Editing a minibinder against a Thermoprotei DUF3782 protein

The binder covers a helical stretch and neighbouring loops of a DUF3782 domain-containing protein from Thermoprotei, a surface that mixes aromatic, aliphatic and charged side chains. Every structure here, and every gain, loss or tie, is computed rather than measured.

Target sequence: MTTSLTREEKEKFIRALEEDREFRYMLMGLLGYREILDRIIKLEERFVKLEERQQKLEERQQKLEERFAELEERFAKLEERQQRLEEELVRVRRLAELNRRDIGAITESLYSRWVWEDLREEFKSRGVVVVRRIRNYVVNGEEVDLLIETEDKIYVVEVKIQPNHHDIDDLLRKASIIKERLGKEAIPILAGVWIGDEVLEYARNKKVEVMIY

Starting binder, 94 residues: SDDDDEEERRQQIAILLNILKNLVKGFEKGIVDNDELRRDGAILGRNLAALYAGTATGEFAQALEQQAAAASDDEIEPIRRQLRELIEALRRAL

Each candidate is made from, and compared with, the best design so far, called the parent. Edited positions always belong to the binder.

Is there a binding penalty from Ile31→Lys, Asp40→Met and Asn47→Leu? Loop residue Ile31 rests on target Trp114 and Glu117, its backbone hydrogen-bonding to Arg113. In helix 2, Asp40 touches target Ile106, and Asn47 touches Asn99 and Ile103. Yes, a large predicted penalty, and no reliable pose emerges. Lysine may cover the tryptophan poorly, but the edits cannot be separated.

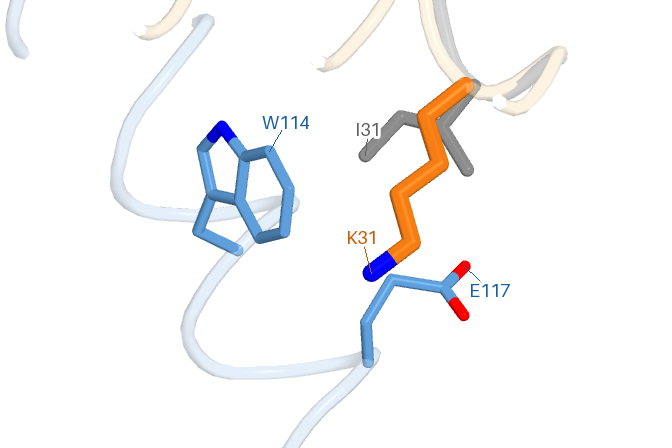
Ile31→Lys overlaid on the parent's pose near target Trp114 and Glu117, with the old side chain gray, the new one orange and target residues blue. The close-ups each come from a single predicted structure, whose polar contacts are dashed; the text counts only contacts that most of the models share.

How does a candidate with Ile15→Val, Asn18→Leu and Leu44→Glu stack up? In helix 1, Ile15 contacts target Ile161 and Trp194, while Asn18 touches Val193 and hydrogen-bonds to Tyr111 and the Tyr213 backbone. Leu44 grazes target Ile103. It falls far behind in predicted binding, with its placement uncertain. Leucine cannot make asparagine's side-chain hydrogen bonds, one plausible cause.

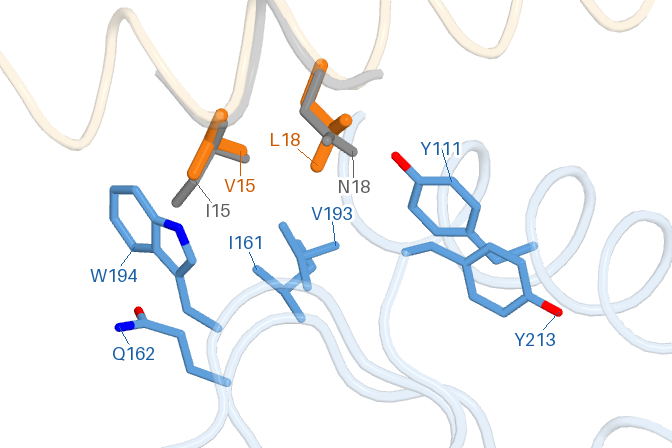
Asn18→Leu and Ile15→Val overlaid on the parent's pose, with target Tyr111, Ile161, Trp194 and Tyr213.

Does Leu16→Phe gain or lose affinity? Leu16, in helix 1, lies against target Ile103. It loses predicted affinity. Phenylalanine still meets Ile103 and contacts form along helix 2, but binder Ile15 leaves target Trp194 and binder Ile31 loses its bond to Arg113. The bulkier ring probably shifts the fit.

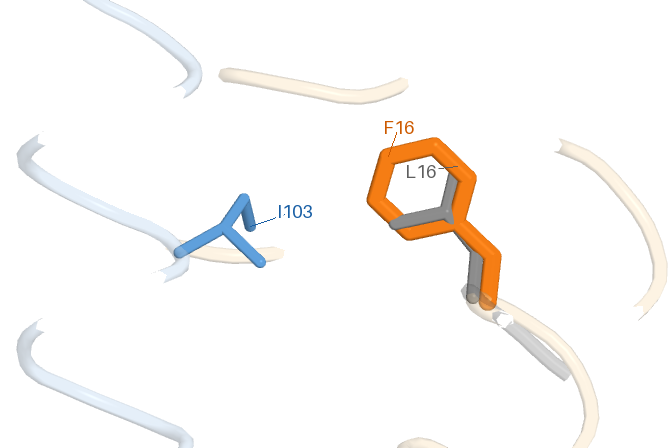
Leu16→Phe beside target Ile103.

Do Asn22→Met, Ile31→Glu and Glu36→Asp make a better, worse or equivalent binder? Asn22, in helix 1, hydrogen-bonds to target Tyr111 and, through backbone, Trp114. Ile31 also meets Trp114, and Glu36 forms a salt bridge with target Arg113. A much worse predicted binder, with no dependable pose. Glu31 might repel target Glu117, and the shorter Asp36 might miss Arg113.

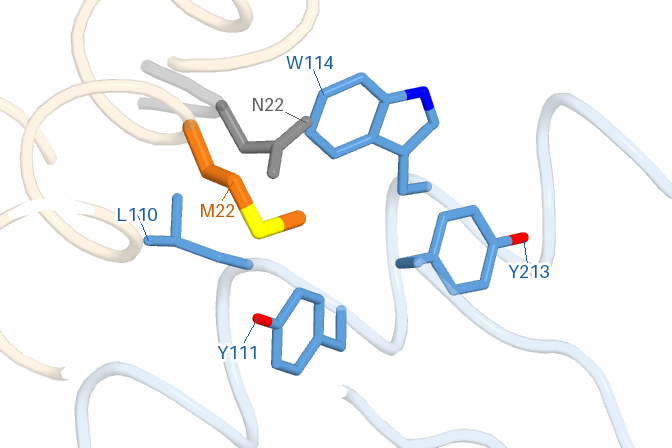
Asn22→Met with target Leu110, Tyr111, Trp114 and Tyr213.

Do Asn18→Tyr, Val32→Ala and Glu36→Gln carry a binding penalty? Asn18 bonds to target Tyr111 and Tyr213, loop residue Val32 brushes Leu110 and Arg113, and Glu36 pairs with Arg113. Yes, a heavy one is predicted, and the binding pose is unresolved. Tyrosine may be too large for the asparagine's site, and neutral glutamine cannot form a salt bridge.

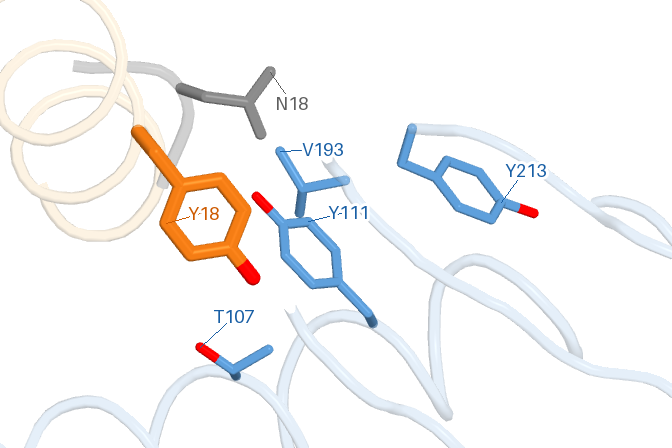
Asn18→Tyr overlaid on the parent's pose, with target Tyr111, Val193 and Tyr213.

Where do Asn18→Phe, Asn22→Val and Lys29→Met leave the design? Both asparagines hydrogen-bond to target Tyr111, and Lys29 lies along target Trp114. Far behind the parent in modelled binding, without a trustworthy pose. Losing both amides beside Tyr111 may be costly, although neither edit is tested alone.

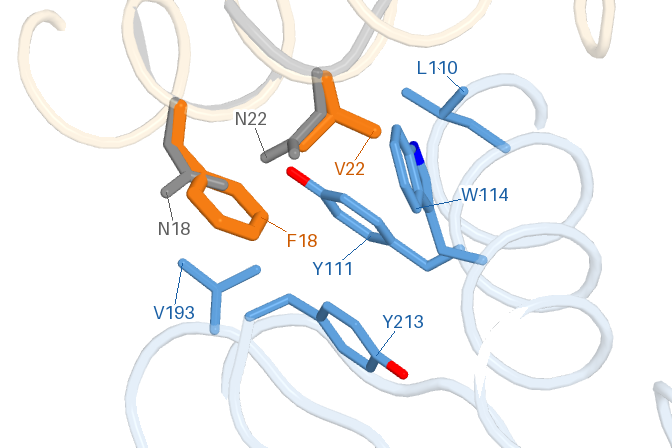
Asn18→Phe and Asn22→Val overlaid on the parent's pose, with target Tyr111, Trp114 and Tyr213.

Is affinity gained or lost with Asn22→Tyr, Asp40→Asn and Leu83→Gln? Asn22 engages target Tyr111 and Trp114, Asp40 touches Ile106, and Leu83, in helix 4, has no lasting target contact. Predicted affinity rises, and this candidate becomes the parent. Tyr22 gives up the side-chain hydrogen bond but nestles against target Tyr111, Trp114 and Tyr213, while Asn40 stays on Ile106. Binder Ile19 gains a backbone hydrogen bond with Tyr111, though Ile15 loses target Trp194 and Ile43 loses Asp102. Aromatic packing is an appealing explanation, but the credit belongs to the whole set.

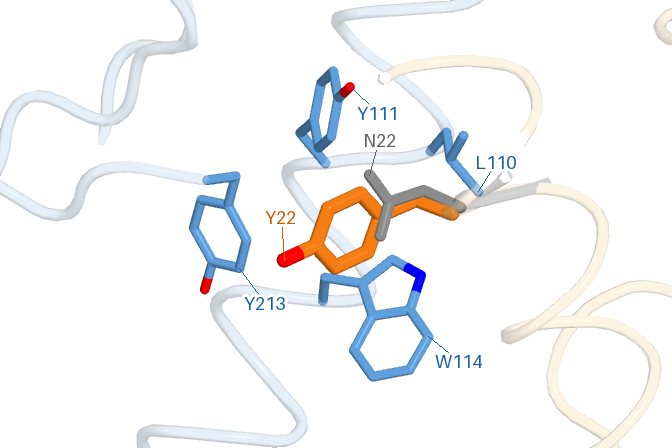
Asn22→Tyr with target Leu110, Tyr111, Trp114 and Tyr213.

Is the binder better, worse or equivalent with Tyr22→Ile, Lys29→Glu and Ile43→Glu? Tyr22 sits among the target's aromatic rings, Lys29 on Trp114, and Ile43, in helix 2, on Ile106. Much worse by prediction, with no credible pose. Isoleucine offers neither a ring nor a polar group, and the glutamates may be unwelcome near target Glu121 and Asp102.

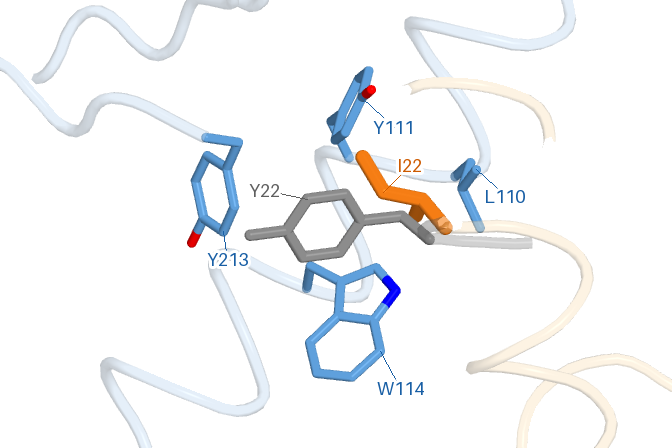
Tyr22→Ile overlaid on the parent's pose, with target Tyr111, Trp114 and Tyr213.

Any binding penalty from Asn18→His, Leu23→Arg and Leu44→Glu? Asn18 bonds to target Tyr111 and Tyr213, while Leu23 and Leu44 lightly touch Leu110 and Ile103, respectively. Yes, a steep computed penalty, and the pose is uncertain. Histidine may not reproduce asparagine's bonding geometry, and the other edits put charges beside hydrophobic target residues.

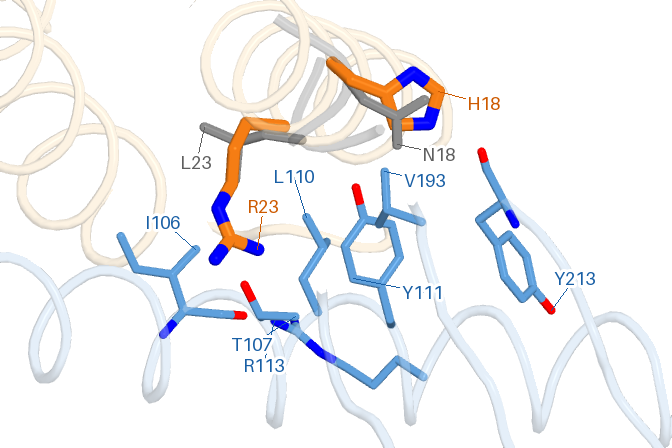
Asn18→His and Leu23→Arg overlaid on the parent's pose, with target Leu110, Tyr111 and Tyr213.

How does Gly45→Leu compare with the parent? Gly45, in helix 2, makes no regular contact with the target. It comes out ahead in predicted binding and is carried forward. Leu45 also stays off the target, but binder Leu23 now settles onto target Leu110. Leucine favors helices more than glycine does, so it may steady the binder's fold.

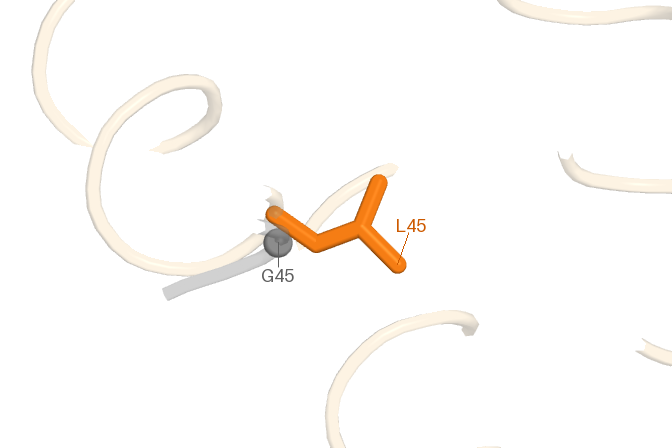
Gly45→Leu, with no target residue close enough to draw.

Do Asp5→Val, Glu7→Ala and Ala70→Gly gain or lose affinity? The first two sit early in helix 1 and the third in helix 3, none in steady contact with the target. Neither; predicted affinity is about the same, and the parent stays. Val5 reaches target Glu88 and Leu89, binder Asp2 and Glu8 touch the same region, and binder Lys29 pairs with target Glu121. These peripheral contacts apparently add little on balance.

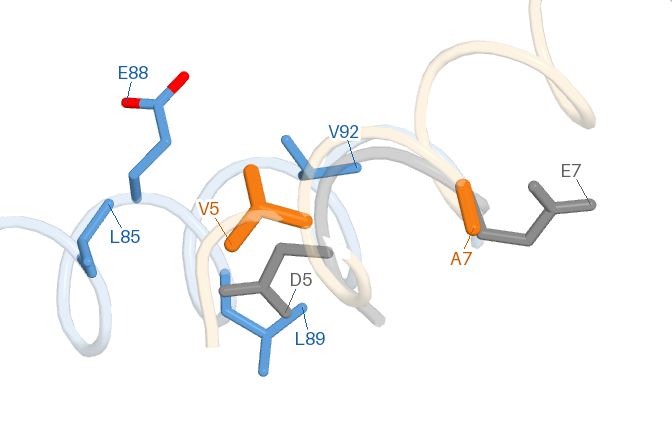
Asp5→Val and Glu7→Ala, with the old binder overlaid on the new pose, near target Leu85, Glu88 and Leu89.

Does Lys21→Phe give a better, worse or equivalent binder? Lys21 is in helix 1 but has no persistent target partner. A worse one, the prediction says. Phe21 finds no partner either, and binder Asn47 gains contact with target Asn99. The contacts do not explain the loss.

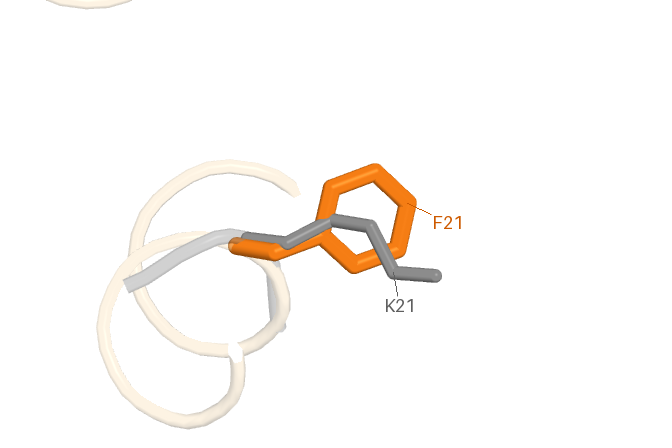
Lys21→Phe, with no target residue close enough to draw.

Is there a binding cost to Leu23→Gly, Ile43→Arg and Arg46→Phe? Leu23 rests on target Leu110 and Ile43 on Ile106. Arg46, initially paired with target Asp102, has no steady contact in this parent. Yes, a large predicted cost. Arg43 forms a salt bridge with Asp102, Phe46 reaches target Leu95, and binder Leu16 meets Ile103. However, Ile106 loses its isoleucine partner, Gly23 only skims Leu110, and binder Ile15 leaves target Gln162. Lost packing and a glycine-weakened helix may outweigh the additions.

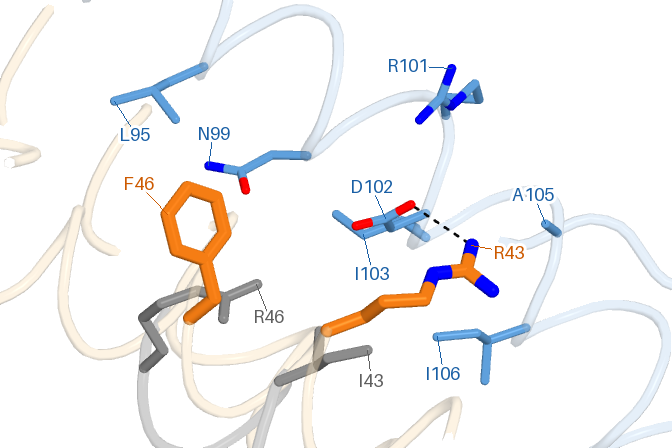
Ile43→Arg and Arg46→Phe with target Leu95, Asp102 and Ile106.

How does Glu88→Asp stack up? The binder's Glu88, in helix 4, does not engage the target. Roughly level in predicted binding, so the parent stays. Asp88 keeps the charge and likewise makes no steady contact, which probably explains the tie.

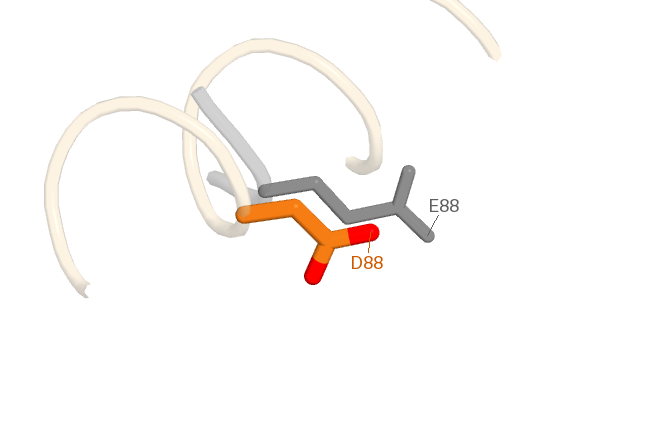
Glu88→Asp, with no target residue close enough to draw.

Do Leu23→Thr, Glu65→Ala and Glu77→Asp raise or lower affinity? Leu23 lies against target Leu110, while Glu65 and Glu77, in helices 3 and 4, are off the interface. They raise predicted affinity, and the edits are kept. Thr23 only brushes Leu110 and the other two remain out of contact. The contacts leave the gain unexplained, but suggest that tight packing at position 23 is dispensable.

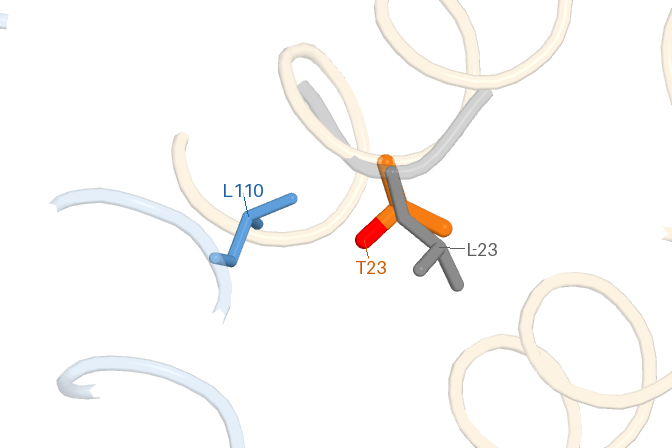
Leu23→Thr beside target Leu110.

This candidate is the best overall, with a confidently modelled interface and predicted binding far better than the start. It carries Asn22→Tyr, Leu23→Thr, Asp40→Asn, Gly45→Leu, Glu65→Ala, Glu77→Asp and Leu83→Gln.

Final binder: SDDDDEEERRQQIAILLNILKYTVKGFEKGIVDNDELRRNGAILLRNLAALYAGTATGEFAQALAQQAAAASDDEIDPIRRQQRELIEALRRAL

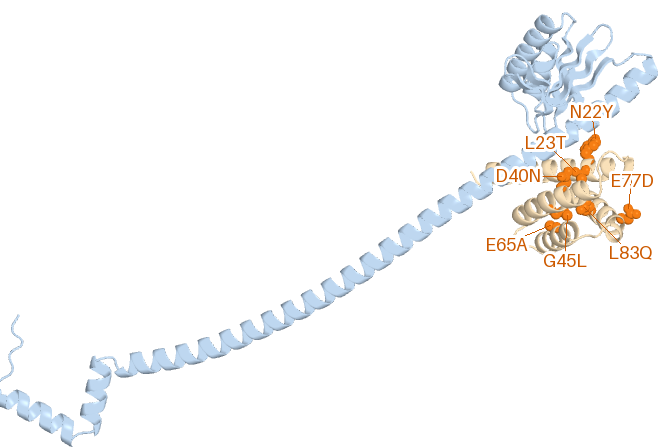
The final complex, with the target pale blue, the binder pale orange and side chains that differ from the start as orange spheres.

The predictions favor a binder whose first helix covers the target's aromatic residues: Gln11, Ala14 and Ile15 against Trp194, hydrophobic Ile19 against Tyr111, and Tyr22 among Tyr111, Trp114 and Tyr213. Position 18 appears to need a compact hydrogen-bonding side chain, since every candidate replacing its asparagine fares far worse, though always alongside other edits. Binder Lys25, Lys29 and Ile31 cover target Trp114, and the long acidic Glu36 pairs with Arg113. From helix 2, Asn40 and hydrophobic Ile43 meet target Ile106, while Asn47 bonds to Asn99. Behind the interface, leucine is favored over glycine at position 45.

The predictions argue against phenylalanine at binder positions 16 and 21 and, less certainly because the edits come in groups, against nonaromatic hydrophobic residues at 22 or charges at 31, 43 and 44. They favor preserving the central packing and hydrogen bonds over adding contacts at the edges.